The target is a bacterial DUF4440 domain-containing protein, and the binder is a nanobody, numbered sequentially along its chain rather than by an antibody scheme. None of these nanobodies has been made or assayed, so every structure and effect on binding is a prediction.

Target: MRLRVLEHQEDTEQTVRISGDTAVVTAKLWEKGIENGEPFDYTVWFSDTYVRTPAGWRYVFGQSSLPLPKSAQ

Starting nanobody: QVQLVESGGGLVQAGGSLRLSCAASGRTSSTFTFAWFRQAPGKEREFVAAVGALGDTTYADSVKGRFTISRDNAKNTVFLQMNSLKPEDTAVYYCAAGFVRFGGLGPENFAYWGQGTQVTVSS

Predicted complex (target, then binder):
Amino acid sequence: MRLRVLEHQEDTEQTVRISGDTAVVTAKLWEKGIENGEPFDYTVWFSDTYVRTPAGWRYVFGQSSLPLPKSAQ
Amino acid sequence: QVQLVESGGGLVQAGGSLRLSCAASGRTSSTFTFAWFRQAPGKEREFVAAVGALGDTTYADSVKGRFTISRDNAKNTVFLQMNSLKPEDTAVYYCAAGFVRFGGLGPENFAYWGQGTQVTVSS
């Protein structure tokens, strides 16, 4: 069993694209927290795809990138 | 840096209705998924309902047809209308928020949580 606690989430560069009955939500997502006692701190691109149904939008598919390289300062 | 505060809990007789509110403040986002969870004494926290960025809703089977989640983005407020309440609905109800990927609605997918509001349904 894995214990994961999210401490922070922030998305930027969000885009929602709608084509007919399909919507794709993309964003750059920063997540920070602790998983099984180990800290994590990464940023990914994600996309989630939804379809419009008589009951409203329904999630159907998602993809995330590998963690992005951190910028040097 | 999002604070969630629930209100609207209380004591109600079986068959009655309550409307819960969750006020969000701080760095909120239109892309948040908001959810309600509940926890009865001695039980694990369970999912109740969620509303996503596109207004998409998901309900636990035990509450479908009786509960309705909604959001008012202008007021940063989420509501849970609970109708036809049963003693089994007695629990502390928690509001949660986060950027939920891959449609995941387990509690591990939510970064922000309120303190909870008690709902007690008498028989």
């Amino acid at each position: 069993m894995r214990l994961r606690v999210l401490e922070h989430q922030e998305d930027t560069e969000q885009t929602v694209r709608i084509s007919g009955d399909t919507a794709v939500v993309t964003a750059k997502l920063w997540e920070k927290g602790i998983e099984n006692g180990e800290p994590f701190d990464y940023t990914v691109w994600f996309s989630d795809t939804y379809v419009r149904t008589p009951a409203g939008w329904r999630y159907v598919f998602g993809q995330s990138s590998l963690p992005l390289p951190k910028s040097a300062q | 840096q999002v604070q969630l505060v629930e209100s609207g809990g209380g004591l109600v007789q079986a068959g009655g209705s309550l409307r819960l509110s969750c006020a969000a403040s701080g760095r909120t986002s239109s892309t948040f998924t908001f959810a309600w969870f509940r926890q009865a004494p001695g039980k694990e926290r369970e999912f109740v309902a969620a509303v996503g960025a596109l207004g998409d809703t998901t309900y636990a089977d035990s509450v479908k047809g009786r509960f309705t989640i909604s959001r008012d983005n202008a007021k940063n407020t989420v509501f849970l209308q609970m109708n036809s309440l049963k003693p089994e609905d007695t629990a502390v109800y928690y509001c949660a928020a986060g950027f939920v990927r891959f449609g995941g609605l387990g509690p591990e997918n939510f970064a922000y949580w309120g303190q909870g509001t008690q709902v007690t349904v008498s028989s």

The starting design lies across the target's strands with all three binding loops. In CDR1, Arg27 forms a salt bridge with target Glu10, while Ser29 and Thr31 hydrogen-bond to target Asp11. In CDR2, Leu54 rests against target Val25, Tyr50 and Trp57. In CDR3, Phe99 covers target Gln9 to Asp11 and Leu29, Arg101 pairs with target Glu31, and the backbone of Phe102 bonds to target Asp48 and Tyr59. Each variant is compared with the incumbent, the best design so far.

What does L54M do in CDR2? It ranks higher and becomes the incumbent. Methionine keeps leucine's contacts with target Val25, Tyr50 and Trp57 and adds Ala23. A longer, more flexible chain may fit this hydrophobic patch more closely, though contacts also shift in the other loops.

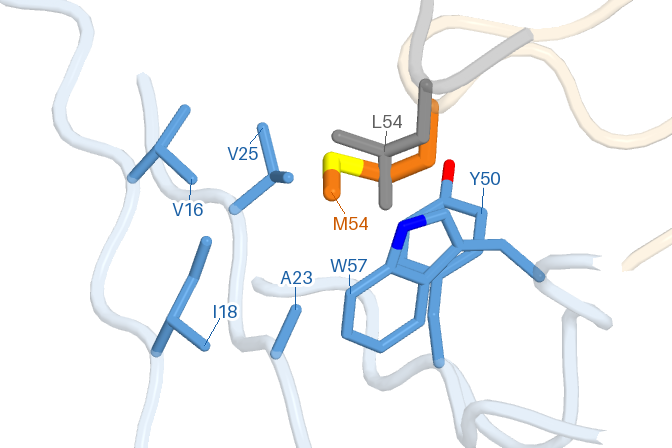
L54M near target Ala23, Val25, Tyr50 and Trp57, with the old side chain gray, the new one orange and target residues blue. Only one of the repeated predictions is pictured each time, with dashes for its possible hydrogen bonds; the text follows the consensus of the predictions, so the two can differ.

Is a larger ring useful in CDR3, as in F110W? The replacement is expected to hurt and is dropped. Phenylalanine only grazes target Leu6 and Gln9, and tryptophan grazes just Leu6. The binder's neighboring Ala111 loses its contact with target His8 and its backbone bond to Gln9, so the bulk may displace the loop.

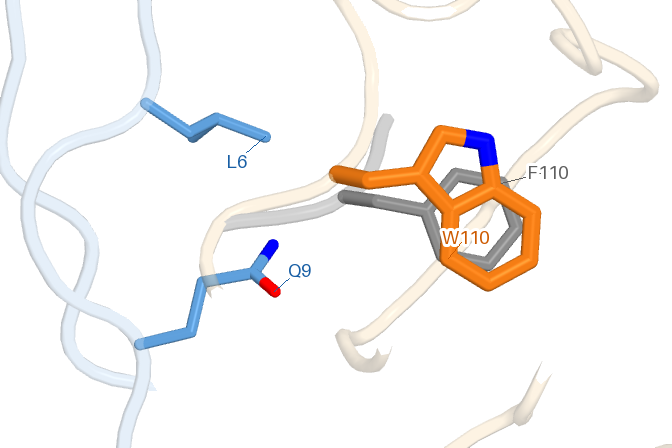
F110W beside target Leu6 and Gln9.

How do T31L and F32W fare together in CDR1? Predicted affinity is higher, and both are kept. Leu31 gives up threonine's hydrogen bond to target Asp11 but stays against Gln14 and reaches Val25. Trp32, whose ring has an NH that phenylalanine lacks, now bonds to Asp11. The pair seems to add hydrophobic contact while keeping the acid partnered, but their shares cannot be separated here.

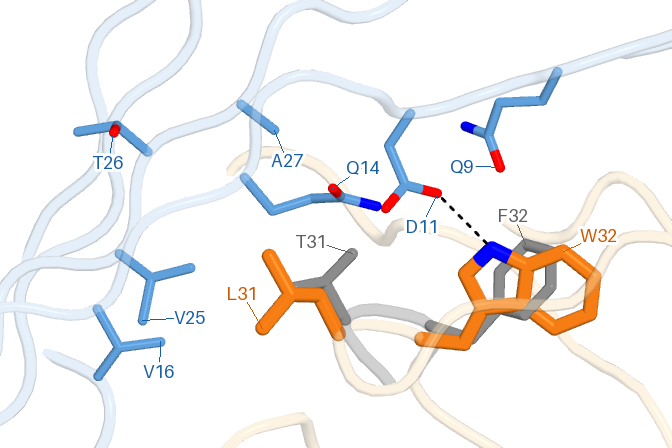
T31L and F32W with target Asp11, Gln14 and Val25.

What follows from F99I in CDR3? It is predicted to improve binding and joins the incumbent. Isoleucine retains the backbone bond to target Gln9 and the contacts with Asp11, Leu29 and Phe46, trading Ala27 for closer contact with Gln9. The binder's Arg101 gains a salt bridge to target Asp48 and a bond to the Gln63 backbone, and escapes the like charge of Arg4. The smaller side chain may let the loop settle, outweighing the loss of the bond from binder Trp32 to Asp11.

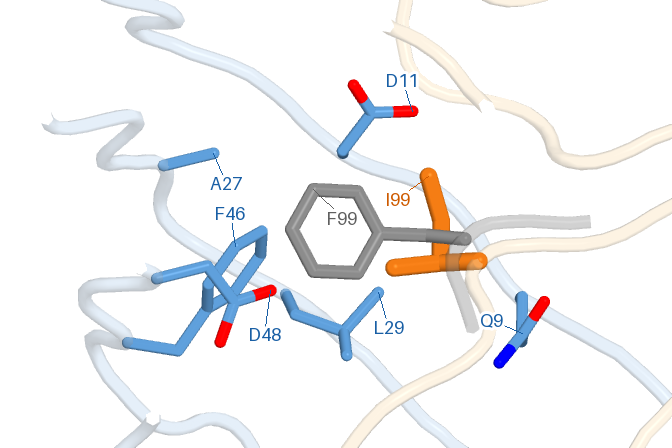
F99I among target Gln9, Asp11, Leu29 and Phe46.

What if CDR2 takes A53P and M54L? The variant ranks about level, so the incumbent stays. Ala53 has no lasting contact, and proline only brushes target Tyr50. Leu54 holds Tyr50 and Trp57 but loses Val16, which methionine now reaches, while binder Asp56 regains target Trp57.

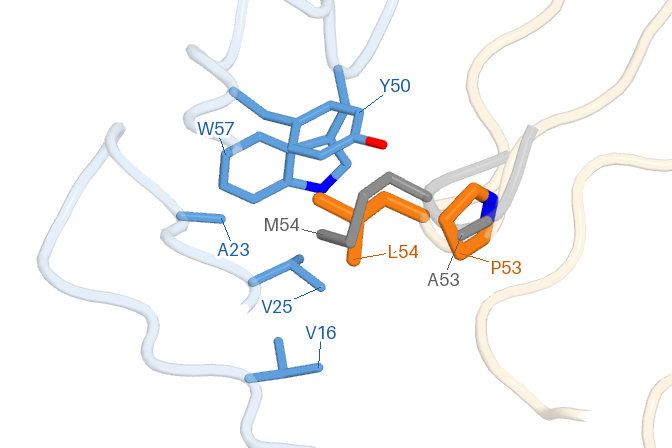
A53P and M54L near target Val16, Tyr50 and Trp57.

And M54L alone? It is predicted to be tolerated, without gain, and Met54 remains. Again contact with target Val16 goes and binder Asp56 meets Trp57, so the proline evidently changed little. Methionine's earlier advantage appears to depend on the rest of the design; here either hydrophobic chain serves.

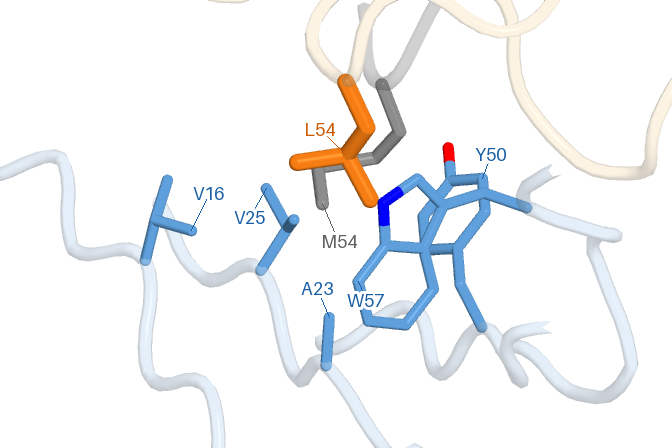
M54L against target Val16, Val25, Tyr50 and Trp57.

Where do S29Y, L31M and A111T lead? Together they rank lower and are set aside. Tyr29 loses serine's hydrogen bond to target Asp11, and binder Arg27 switches its salt bridge from Glu10 to Asp11. Met31 adds target Thr15, while Thr111 adds Glu7, His8 and a bond to Gln9. The disturbed polar contacts of CDR1 may outweigh those additions, though no replacement is isolated.

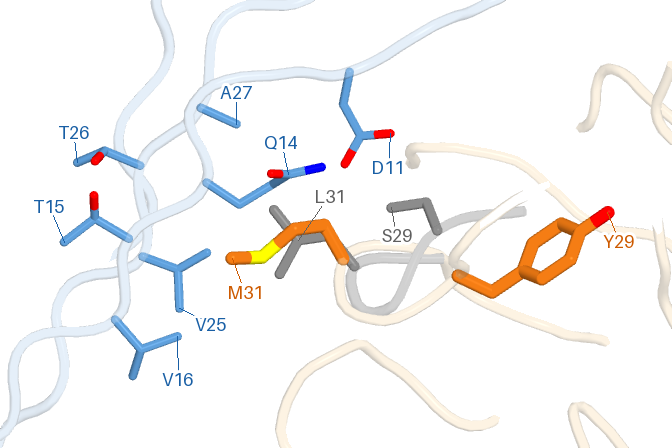
S29Y and L31M near target Asp11, Gln14, Thr15 and Val25.

What about D56N in CDR2, with V100I and E108W in CDR3? Predicted affinity is essentially unchanged, and none is kept. The contacts are much as before: residue 56 skims target Tyr50 and Trp57, residue 100 skims Asp48, and tryptophan lies against Arg4 as glutamate did. A ring can stack on arginine, which may compensate for the lost charge attraction.

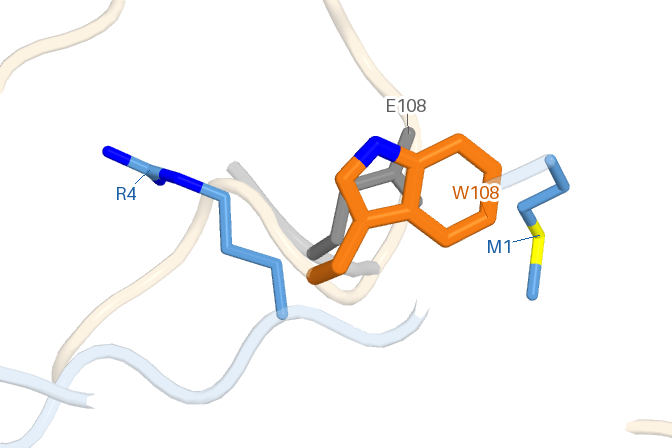
E108W beside target Met1 and Arg4.

How does the combination of L31V, A53P and G104L do? It is predicted to be advantageous, and all three are carried forward. Val31 keeps target Gln14 and Val25, Pro53 now sits against Tyr50, and Leu104, like glycine, stays clear of the target. Elsewhere, binder Ser29 bonds to target Gln14, Trp32 recovers its bond to Asp11, and Met54 reaches Ile18. CDR1 and CDR2 seem better seated, but the credit belongs to the group, especially as proline brought no gain earlier.

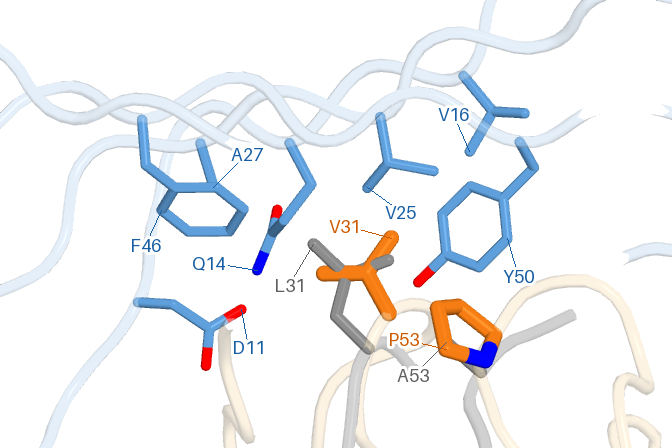
L31V and A53P with target Gln14, Val25 and Tyr50.

What happens in CDR1 with W32S? The variant ranks far lower and is discarded. Serine does not take over tryptophan's bond to target Asp11. Binder Ser29 also loses its bonds to Asp11 and Gln14, and Val31 leaves Gln14, suggesting that the large ring supports the surrounding loop.

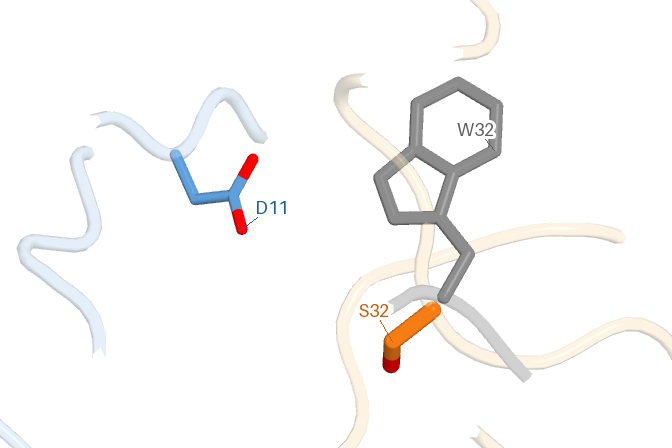
W32S near target Asp11.

What do R101Y and F102Y bring to CDR3? They are predicted to impair binding severely, so the incumbent stands. Arg101 lies against target Phe46, forms a salt bridge with Asp48, and bonds to Ser64 and the Gln63 backbone. Tyr101 exchanges all this for Leu29 and a bond to Glu31. Tyr102 keeps the backbone bond to target Tyr59 and adds bonds to Ser64, so the missing arginine is the likelier cause, although the two are not separated.

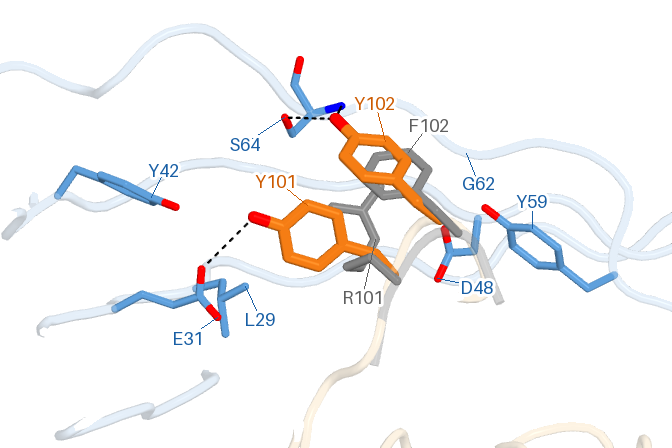
R101Y and F102Y among target Leu29, Glu31, Asp48, Tyr59 and Ser64.

How about R101F with N109Y? This pair is expected to hurt and is not kept. Phe101 touches target Leu29 and Phe46 but cannot supply arginine's salt bridge or side-chain hydrogen bonds. Tyr109, replacing a scarcely engaged asparagine, bonds to target Arg2 and rests on Arg4, which may cushion the loss.

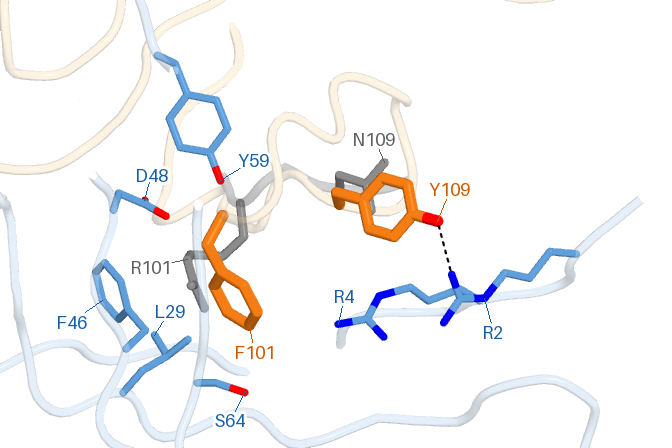
R101F and N109Y with target Arg2, Arg4, Leu29, Phe46 and Asp48.

What is the effect of F102L? Predicted affinity is lower, and phenylalanine stays. Leucine loses the backbone bond to target Tyr59 and only skims Gly62. Next door, binder Arg101 loses its links to target Asp48 and Gln63. The flat ring, lying over a glycine, probably helps position this stretch of CDR3.

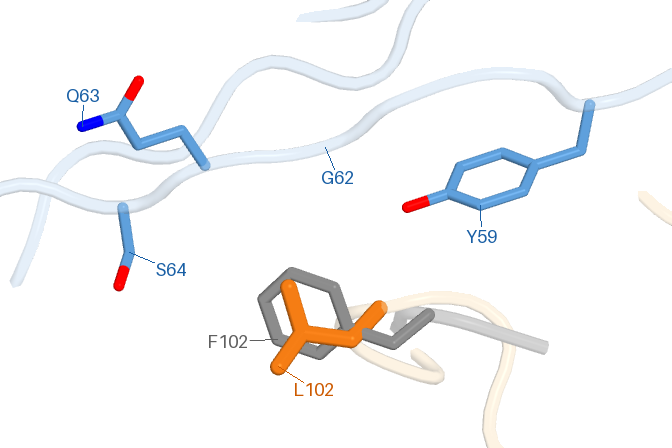
F102L beside target Tyr59, Gly62, Gln63 and Ser64.

What does returning to the original ring with W32F do? It ranks lower and is dropped. Phenylalanine cannot hydrogen-bond to target Asp11, and binder Ser29, Val31 and Pro53 lose contacts with target Gln14, Val25 and Tyr50, respectively. The penalty is milder than with serine, suggesting that both bulk and the ring NH contribute.

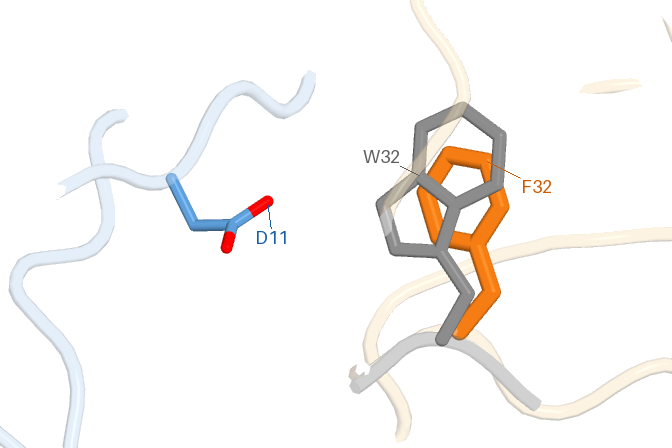
W32F near target Asp11.

How does a neutral polar side chain fare, as in R101N? It is predicted to be highly damaging, and Arg101 is retained. Asparagine bonds to target Tyr59 but loses Phe46, Asp48, Gln63 and Ser64, and CDR1 loosens too. This replacement isolates the position, and suggests that polarity cannot substitute for arginine's reach and charge.

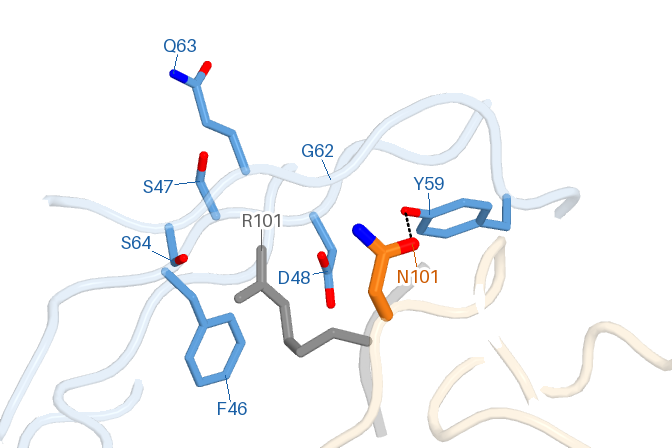
R101N among target Phe46, Asp48, Tyr59, Gln63 and Ser64.

What does D56P do to CDR2? Predicted affinity is much lower, so it is rejected. Proline touches target Tyr50 and Trp57 just as aspartate now does, so its own contacts do not explain the drop. Binder Pro53 loses target Tyr50, Met54 loses Ile18, and Phe102 loses its bond to Tyr59. Proline's rigid backbone may distort the loop.

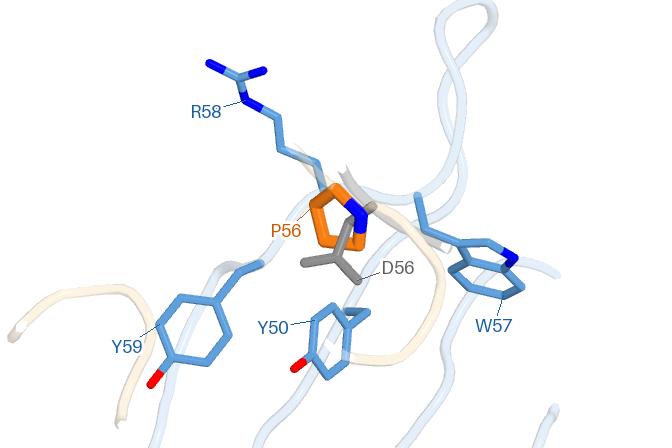
D56P beside target Tyr50 and Trp57.

What comes of D56A, I99S and Y112W together? The variant ranks far below the incumbent and is set aside. Ala56 preserves the contacts with target Tyr50 and Trp57. Ser99 gains a bond to target Asp11 but abandons Leu29 and Phe46, and Trp112 loses tyrosine's bond to the Gln9 backbone. Binder Arg27 also loses its salt bridge to target Glu10. Uncovering the hydrophobic pair is plausibly costly, but any of the three could contribute.

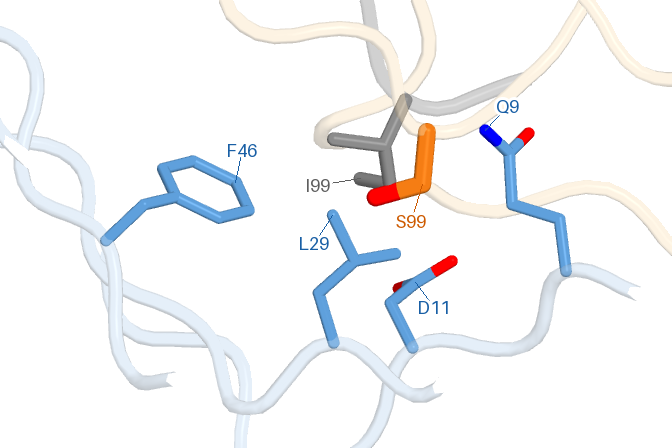
I99S with target Gln9, Asp11, Leu29 and Phe46.

And G103S with N109F in CDR3? They are expected to hurt badly, and neither is adopted. Serine brushes target Tyr59 as glycine does, and Phe109 gains contact with Arg4, which hardly explains the result. Binder Phe102 shifts from target Gly62 toward Tyr59, and Met54 loses Ile18. The loop may need glycine's backbone freedom, though that is not tested alone.

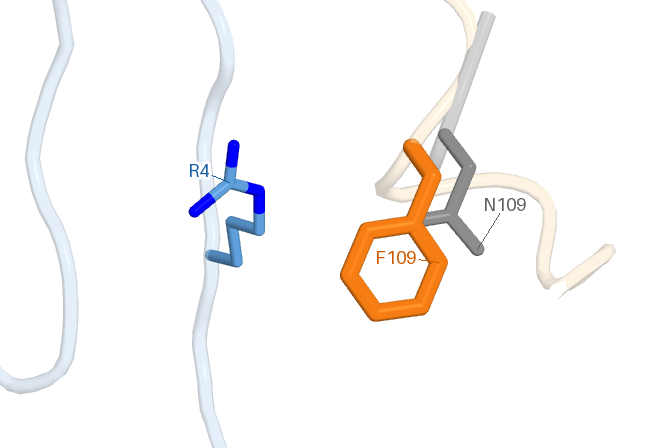
N109F beside target Arg4.

The best design overall is the incumbent established by L31V, A53P and G104L. It ranks far higher than the start, with a confidently predicted interface, and differs from it by T31V, F32W, A53P, L54M, F99I and G104L.

Final nanobody: QVQLVESGGGLVQAGGSLRLSCAASGRTSSVWTFAWFRQAPGKEREFVAAVGPMGDTTYADSVKGRFTISRDNAKNTVFLQMNSLKPEDTAVYYCAAGIVRFGLLGPENFAYWGQGTQVTVSS

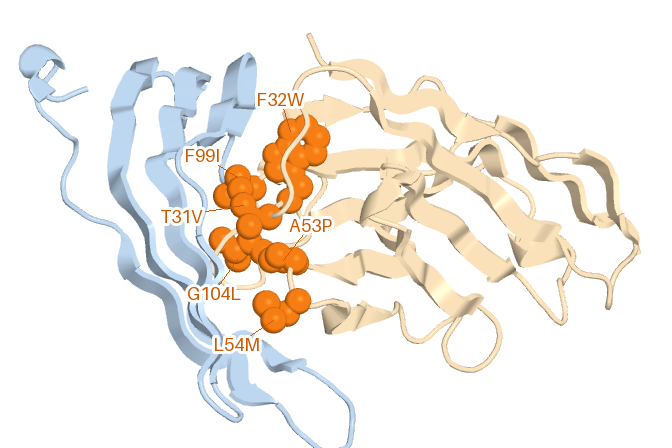
The final complex, with the target pale blue, the binder pale orange and the side chains that differ from the start as orange spheres.

What, then, does this target want from a binder? In CDR3, the predictions favor arginine at 101 to pair with target Asp48 and reach Gln63 and Ser64, phenylalanine at 102 over Gly62, and a branched hydrophobic residue at 99 against Leu29 and Phe46. In CDR1 they favor tryptophan at 32 to bond with target Asp11, and the best design supports it with Arg27 facing Glu10, a small hydrogen-bonding residue at 29, and valine at 31 against Gln14 and Val25. In CDR2, position 54 suits methionine, or in some settings leucine, on the hydrophobic patch around target Tyr50 and Trp57, with Pro53 alongside.

The predictions disfavor giving up Arg101, shrinking residue 32 or 102, proline at 56 and tryptophan at 110. Tyrosine at 29, serine at 99 or 103, and tryptophan at 112 are suspect, though seen only in combinations. No variant that adds a ring against target Arg4 ranks higher, and new contacts seldom appear to repay disturbing those that hold the loops in place.